Mutating a minibinder against a bacterial periplasmic heavy metal sensor

The target is a bacterial periplasmic heavy metal sensor, or possibly one domain of it. The starting site spans several helices and a proline-rich loop, and the binder is a three-helix protein of 81 residues.

Target sequence: MTADWRKLLPALLAAFALGAAFGSWAQRLGGPRHRMMPPPPAMIVARLDRELKLDPEQRRAVLELLEARRPAAEGLLKEGFEKMEELRRSVHAEVRVLLRPDQQTKLDAFTERMEARRRKRWGEPKK

Starting binder: DEEAVRAARTALDTVFRIKRILEENPDLSERERELLLASGFFHFGEFNGIMHYLHERKERNGEPPTEEEEILFDEWIGFFL

Predicted complex (target, then binder):
């Protein structure tokens, strides 16, 4: 029992940090779409050009390559976030099973407060 | 936008700390690895979002990046190259 608790502690801390951090910065920056997008191809090309001194033909070719690969890169990012969300939900459920009923109620209330704060902070701009 | 730059630096540093933990601790359970990877990816998502914000703001304002921002932009594109 004690050994299992200690093995779970780092996982529990990671799950709480993940949930809290996810609710904080993702909403400040205009939503989850930006987190799922790679850097703009034109920006990548400009910085490569600065480092490598691309000629105009190379600049066009790299830009075309990056534009062509952007949907695949975006897809991988979206899949990663979806997998992360699935793991988060799984860990949340596993943690909840370890808790007494009174603790489960507190966990649910804590989760609702964090989600509500996230929506309030980002969902309604105020003057 | 020093707050956003510091947040981006913190998120990126956290990503690399998690990467080092994974590399230095090959005996972690599969569950522990999954949670660390998820945390690392979450912080990378935070970094990615902040860098989009900074890039879009610099494009809108026409301001050149600061030296710290230049380093962060280079690190950002480096994940995708």
């Amino acid at each position: 029992m004690t050994a299992d608790w200690r093995k779970l502690l780092p996982a529990l801390l990671a799950a709480f940090a993940l949930g809290a951090a996810f609710g904080s910065w993702a909403q400040r920056l205009g939503g989850p779409r930006h987190r799922m997008m790679p850097p703009p191809p034109a920006m990548i090309v400009a910085r490569l050009d600065r480092e490598l001194k691309l000629d105009p033909e190379q600049r066009r070719a790299v830009l075309e390559l990056l534009e062509a690969r952007r949907p695949a890169a975006e897809g991988l990012l979206k899949e990663g976030f979806e997998k992360m969300e699935e793991l988060r939900r799984s860990v949340h459920a596993e943690v909840r099973v370890l808790l007494r009923p009174d603790q489960q109620t507190k966990l649910d209330a804590f989760t609702e407060r964090m989600e509500a704060r996230r929506r309030k902070r980002w969902g309604e701009p105020k003057k | 936008d020093e707050e956003a730059v510091r947040a981006a630096r913190t998120a990126l540093d956290t990503v690399f700390r998690i990467k080092r933990i994974l590399e230095e601790n090959p005996d972690l359970s599969e569950r522990e690895r999954e949670l660390l990877l998820a945390s690392g990816f979450f912080h990378f998502g935070e970094f990615n979002g902040i860098m989009h914000y900074l890039h879009e703001r610099k494009e809108r304002n026409g301001e050149p990046p600061t030296e710290e921002e230049e380093i962060l932009f280079d690190e950002w594109i480096g994940f995708f190259l």

At the start, binder helix 2 hydrogen-bonds to the target backbone around His34 to Pro38, while helix 3 lies against target Met43, Ile44 and Arg47. All structures and binding effects here come from computed models of the complex, not from measurement.

1. Glu3Asp, Ala38Arg and Glu46Asp change binder residues that only graze the target: Glu3 at Trp25, Ala38 at Met84 and Leu87, and Glu46 around Phe22 and Arg35. The binder with these mutations is predicted to underperform the starting design. It has no reliable pose, so the cause is unclear, though an arginine may sit poorly beside nonpolar side chains.

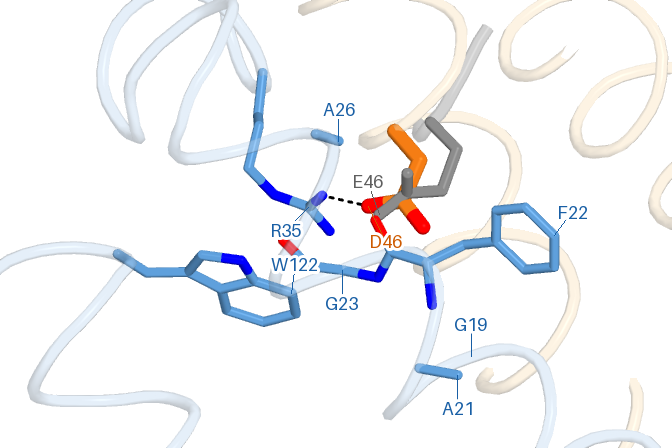
Glu46Asp near target Phe22, Ala26 and Arg35, with the old side chain gray, the new one orange and target residues blue. Here and below, any dashes link polar atoms that lie close in one sampled model; the text counts only contacts that most of the models share.

2. Asp74Leu replaces a helix 3 acid that pairs with target Arg47 but lies near the like-charged Glu51, and Leu81Gln replaces the terminal leucine resting on target Ile44 and Leu48. The predicted outcome is a loss of binding. New contacts are uncertain; giving up a salt bridge and a hydrophobic contact may outweigh any relief from repulsion.

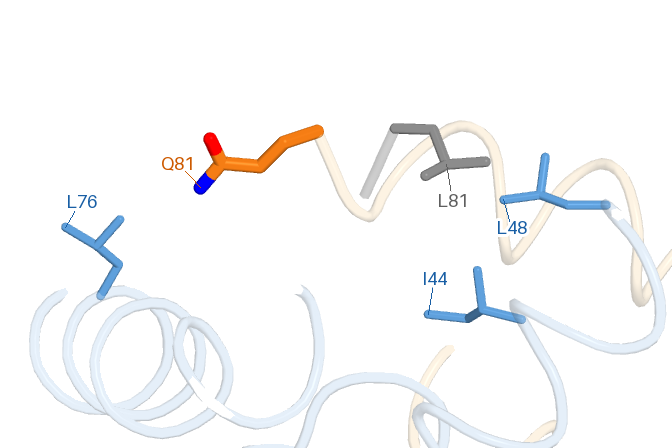
Leu81Gln, laid onto the earlier design's pose, with target Ile44, Leu48 and Leu76.

3. Ala38Arg returns with Phe42Leu, Tyr53Val and Phe80Trp. Binder Phe42 touches target Leu18 and Met84, Tyr53 touches target Leu29, and Phe80 sits against target Pro38, Pro39 and Leu77. The prediction for this set: likely a poorer binder than the starting design. No dependable placement emerges, and resizing three aromatic side chains at once may spoil the fit.

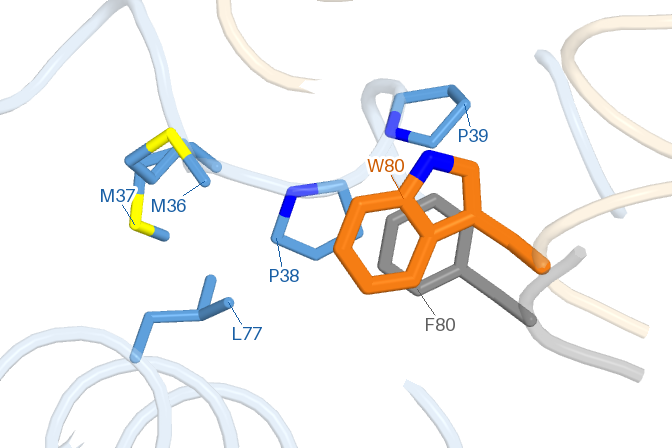
Phe80Trp with target Pro38, Pro39 and Leu77.

4. Glu3Asp is joined by Glu70Gln, Ile77Leu and Leu81Ala. Binder Glu70 forms salt bridges with target Arg47 and Arg50, while Ile77 and Leu81 between them cover target Pro39, Ile44, Arg47 and Leu48. For this variant, the modelled association is disfavored relative to the starting design, which stays in place. The pose is unresolved, but a neutralized charge and a smaller terminal side chain are plausible costs.

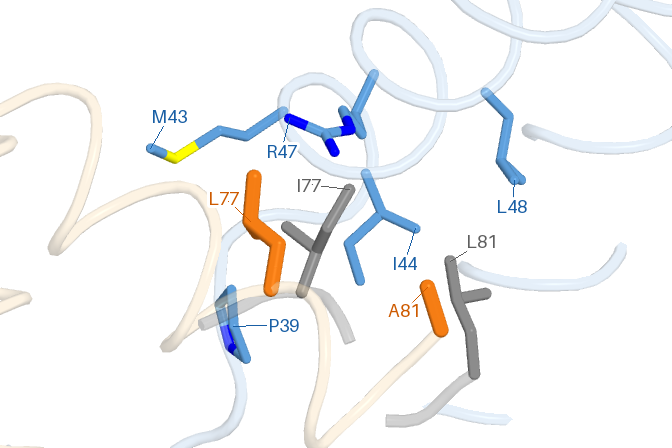
Ile77Leu and Leu81Ala with target Pro39, Ile44, Arg47 and Leu48.

5. Ile50Val shortens a side chain touching target Leu29, and Phe73Tyr adds a hydroxyl to a ring lying on target Met43 and Arg47. Bearing both, the binder is expected to bind with about unchanged strength, and neither is kept. Val50 has no steady contact and Tyr73 retains only target Arg47, which suggests that the lost contacts contribute little.

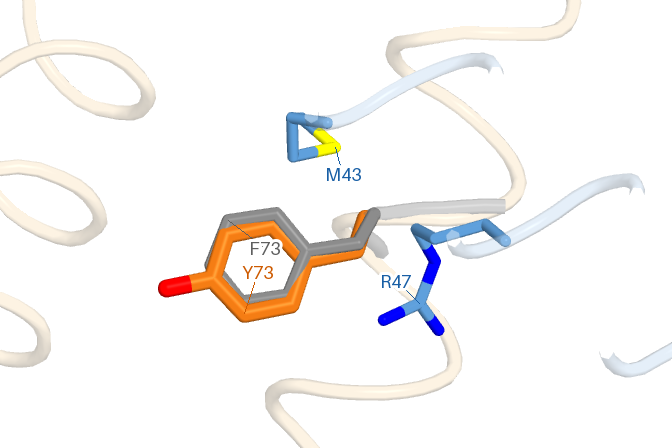
Phe73Tyr with target Met43 and Arg47.

6. Ser39Glu and Phe41Asn both fall in helix 2. Ser39 brushes target Leu18, and Phe41 contacts target Leu77, Gly80, Phe81 and Met84. The binder with this pair is predicted to outbind the starting design and becomes the best design so far. Asn41 stays against target Gly80 and Phe81 and hydrogen-bonds to the Phe81 backbone, while Glu39 finds no steady partner. The pose shifts: binder Val15 and Phe16 reach target Phe81 and Arg118, respectively, and binder Arg31 loses its salt bridge to target Glu94. A small amide may suit the available backbone here better than a ring, although neither mutation is tested alone.

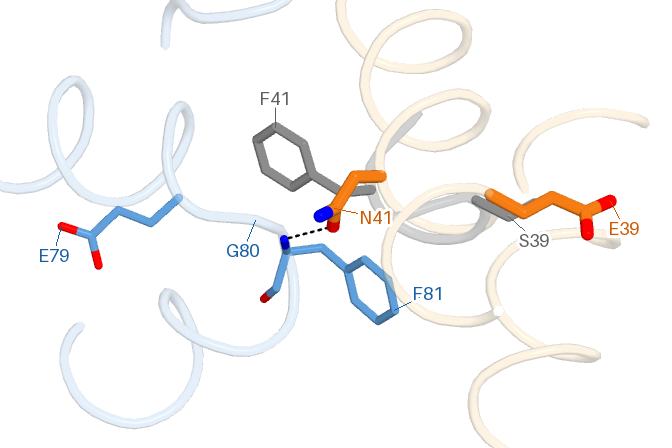
Phe41Asn and Ser39Glu, with the old binder laid onto the new pose, beside target Glu79, Gly80 and Phe81.

7. Lys19Arg and Gly40Ser both lie by target Phe81, which Lys19 leans on and Gly40 just reaches. The computed outcome is a large loss of binding. No trustworthy pose remains to explain it, though both replacements are bigger and may crowd that ring.

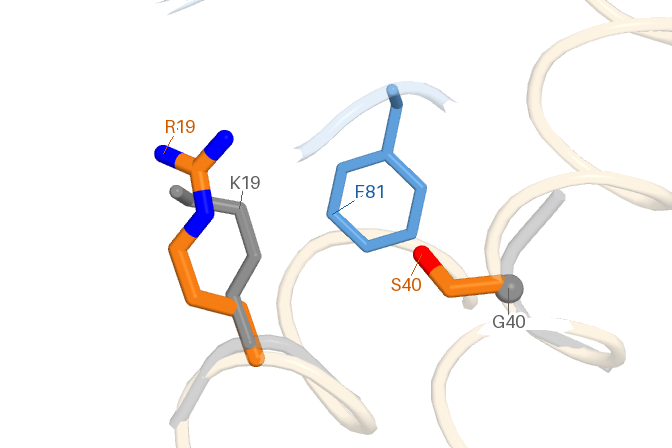
Lys19Arg and Gly40Ser, laid onto the earlier design's pose, with target Phe81.

8. Leu37Phe, Asn48His and Phe80Val come together. Binder Leu37 touches target Glu82, Asn48 hydrogen-bonds to the backbone of target His34, Arg35 and Met37, and Phe80 lies among target Pro38, Pro39, Leu77 and Met84. The prediction: likely a far poorer binder than the best design so far. Its placement is uncertain. Histidine may not reproduce the amide's hydrogen-bond geometry, and valine would fill much less space than the ring.

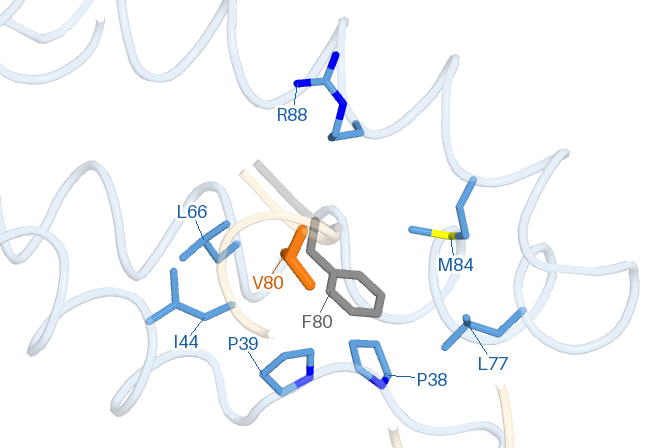
Phe80Val, laid onto the earlier design's pose, with target Pro38, Pro39, Leu77 and Met84.

9. This trial combines Val15Leu, Glu23Ser, Glu46Val and Leu81Val. Binder Val15 touches target Phe81, Glu23 has no regular partner, and Glu46 now pairs with target Arg35. Binder Leu81 contacts target Ile44 and Leu48, with backbone hydrogen bonds to Arg88 and His92. The predicted association is strongly disfavored relative to the best design so far. With no clear pose, the removed charge and the shorter terminal residue are only suspects.

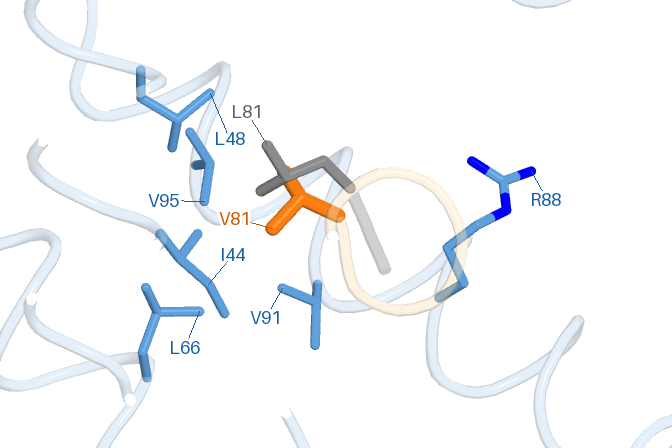
Leu81Val with target Ile44, Leu48 and Arg88.

10. The mutations are Asn41Met, Gly49His, Ile71Tyr and Glu75Trp. Binder Asn41 bonds to the target Phe81 backbone, Gly49 skims target His34 and Arg35, and Ile71 and Glu75 touch target Arg117 and Met114, respectively. Bearing these substitutions, the binder is expected to bind far less strongly. Its contacts cannot be assigned, but methionine cannot replace the amide's hydrogen bond, and three new rings may overfill the interface.

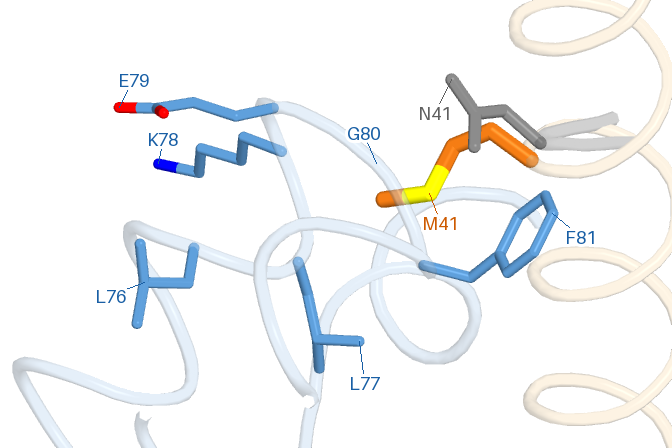
Asn41Met, laid onto the earlier design's pose, with target Leu77, Gly80 and Phe81.

11. Thr14Ile and Phe16Asp in helix 1 accompany Gly78Leu and Phe79Met in helix 3. Thr14 has no steady contact, and binder Phe16 lies on target Arg118 and Trp122. Gly78 grazes target Arg88 and Arg118, and Phe79 grazes target Met84 and Arg88. The binder with these mutations is predicted to outbind the best design so far by a wide margin, and all four are carried forward. Asp16 forms salt bridges with target Arg118 and Arg121 while still touching Trp122. Ile14 reaches target Leu12, Leu78 meets target Phe110 and Met114, and Met79 remains marginal. Binder Glu70 loses its hold on target Arg47. Matching an acid to the arginines and adding hydrophobic contact probably both help, but their shares cannot be separated.

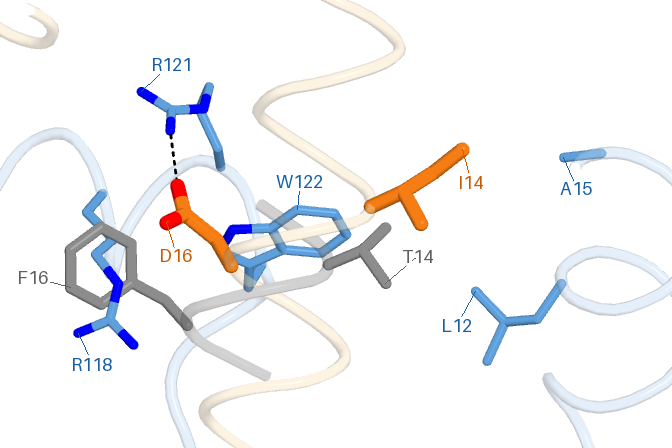
Phe16Asp and Thr14Ile with target Leu12, Arg118, Arg121 and Trp122.

12. Glu3Ile changes a residue now resting on target Trp25, and Asp16Leu changes the acid paired with target Arg118 and Arg121. The modelled outcome is a loss of binding. Ile3 still touches target Trp25, and Leu16 lies against target Arg118 and Trp122, as phenylalanine did, without salt bridges. This suggests that charge matters more than packing at position 16, though Glu3Ile may contribute.

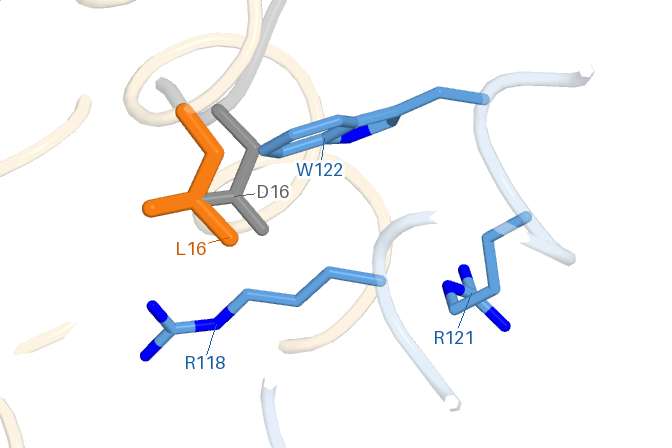
Asp16Leu with target Arg118, Arg121 and Trp122.

13. Ile18Phe, Phe42Lys, Phe44His and Phe80Gly all alter hydrophobic contacts. Binder Ile18 touches target Leu12, Phe42 touches target Phe16 and Gly19, Phe44 touches target Leu77 and Phe81, and Phe80 sits by target Pro38 and Pro39. The prediction for this set: likely a much poorer binder than the best design so far. No convincing pose is found; exchanging three phenylalanines for a charge, a polar ring and glycine probably strips away too much nonpolar surface.

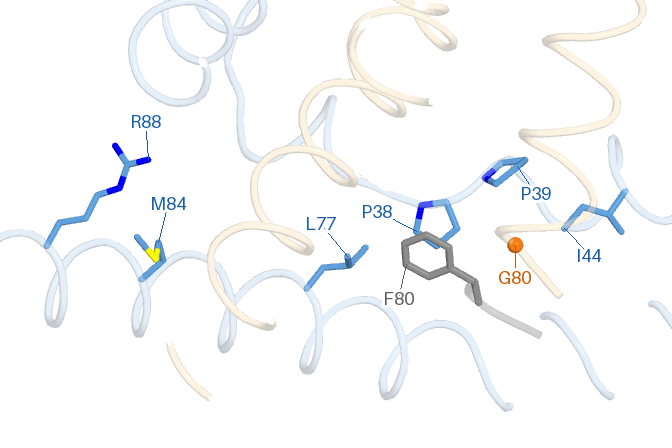
Phe80Gly with target Pro38, Pro39, Leu77 and Met84.

14. Leu28Trp, Asn41Ser and Phe42Tyr change a loop residue on target Trp5, the amide bonded to the target Phe81 backbone, and the ring against target Phe16 and Gly19. For the binder carrying them, the computed association is strongly disfavored relative to the best design so far. The geometry is unresolved. Serine may be too short to keep the hydrogen bond, and either larger side chain may lack room.

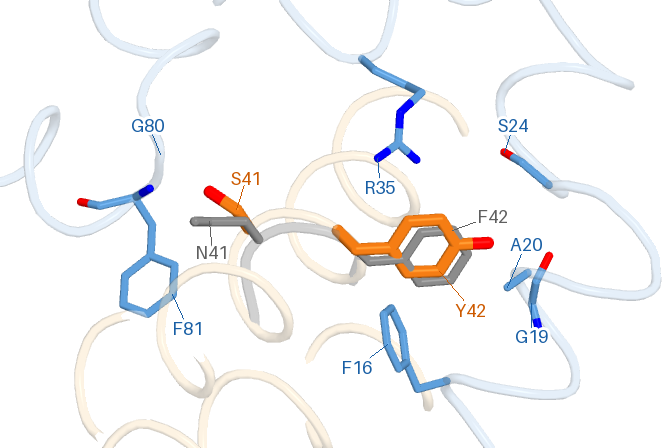
Phe42Tyr and Asn41Ser, laid onto the earlier design's pose, with target Phe16, Gly19, Gly80 and Phe81.

15. Asp16Lys reverses the charge facing target Arg118 and Arg121, and Ala38Phe enlarges a residue in slight contact with target Phe16. Bearing both, the binder is predicted to bind much less strongly. It cannot be placed reliably. Repulsion between lysine and the arginines would fit the earlier results at position 16, but the bulk at position 38 could also be responsible.

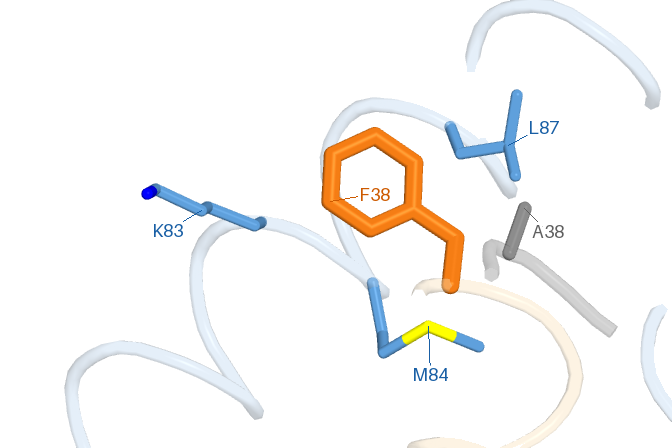
Ala38Phe with target Lys83, Met84 and Leu87.

16. Asp13Tyr, Gly45Tyr and Tyr53Asn are made together. Binder Asp13 pairs with target Arg121 and touches Trp122, Gly45 scarcely reaches target Ala26 and Arg35, and Tyr53 rests on target Leu29. The binder with these mutations is predicted to outbind the best design so far and replaces it. Tyr45 contacts target Arg35, Met36 and Leu77 and hydrogen-bonds to the backbone of Leu77, Lys78 and Gly80. Asn53 hydrogen-bonds to target His34, Tyr13 lies on target Arg121, and binder Glu70 regains target Arg47. Tyr45 seems to fill a gap between two target segments, a plausible source of the gain, though it is not tested alone.

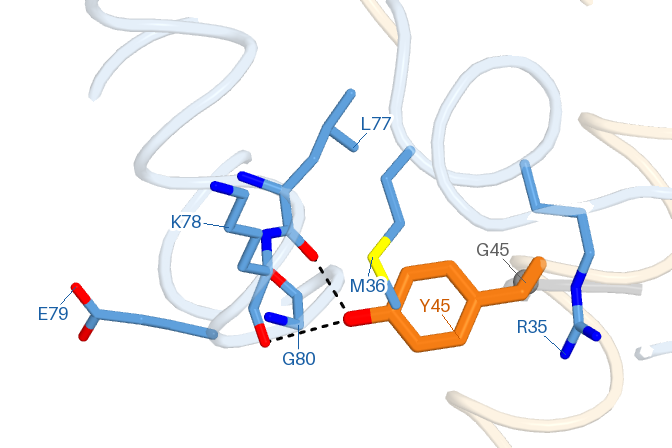
Gly45Tyr with target Arg35, Met36, Leu77, Lys78 and Gly80.

17. The mutations are Arg17Glu, Asn25Ser and Leu81Tyr. Binder Arg17 brushes target Leu8 and Trp122, Asn25 hydrogen-bonds to target Trp5, and Leu81 now sits against target Leu48 and Val95. The predicted outcome is a large loss of binding. Without a reliable pose the cause stays open, but tyrosine may fit the aliphatic patch poorly, and serine may not reach Trp5.

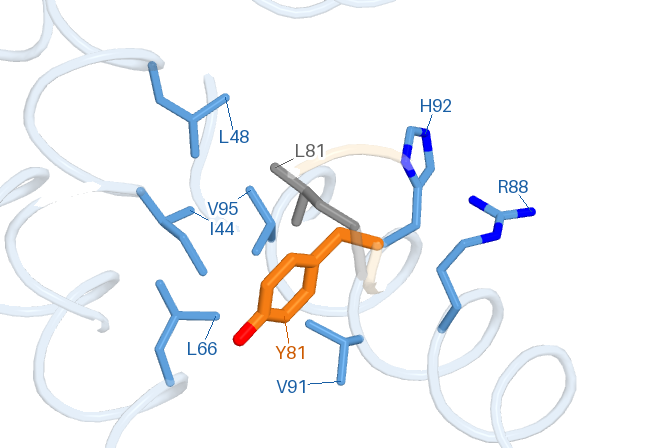
Leu81Tyr, laid onto the earlier design's pose, with target Leu48, Arg88, His92 and Val95.

The best design overall comes from trial 16 and is predicted to bind far better than the start. It carries Ser39Glu and Phe41Asn from trial 6; Thr14Ile, Phe16Asp, Gly78Leu and Phe79Met from trial 11; and Asp13Tyr, Gly45Tyr and Tyr53Asn from trial 16.

Final binder: DEEAVRAARTALYIVDRIKRILEENPDLSERERELLLAEGNFHFYEFNGIMHNLHERKERNGEPPTEEEEILFDEWILMFL

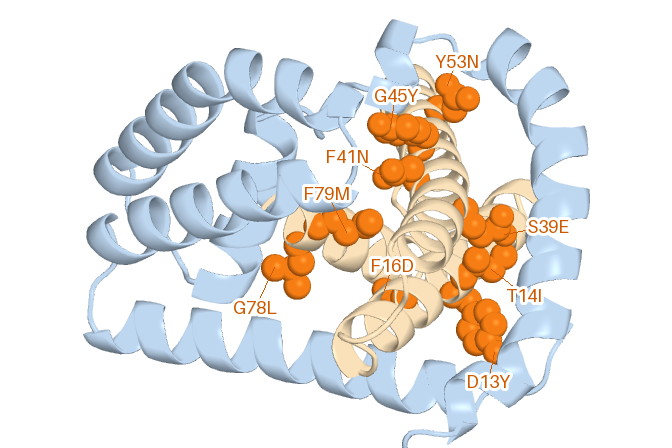
The whole final complex, with the target pale blue, the binder pale orange and side chains that differ from the start as orange spheres.

Against this target, the predictions favor a helix 2 whose side chains hydrogen-bond to the target backbone: Asn41 and Tyr45 along target Leu77 to Phe81, and Asn48 and His52 along target His34 to Pro38. They also favor acids opposite the target's arginines, most clearly binder Asp16 by Arg118 and Arg121, with binder Glu70 and Asp74 by Arg47.

Hydrophobic side chains carry much of the remaining modelled interface. Binder Phe42 meets target Gly19, Phe44 meets target Leu77 and Phe81, Leu78 meets target Phe110 and Met114, Phe80 covers the target's proline-rich loop, and Leu81 meets target Leu48 and Val95.

The predictions disfavor variants with a nonpolar or positive residue at binder position 16, added bulk at 38, 40 or 49, or any tested replacement of Asn41, Phe42, Phe80 or Leu81. Every trial changes several residues, so these preferences are inferences from combinations.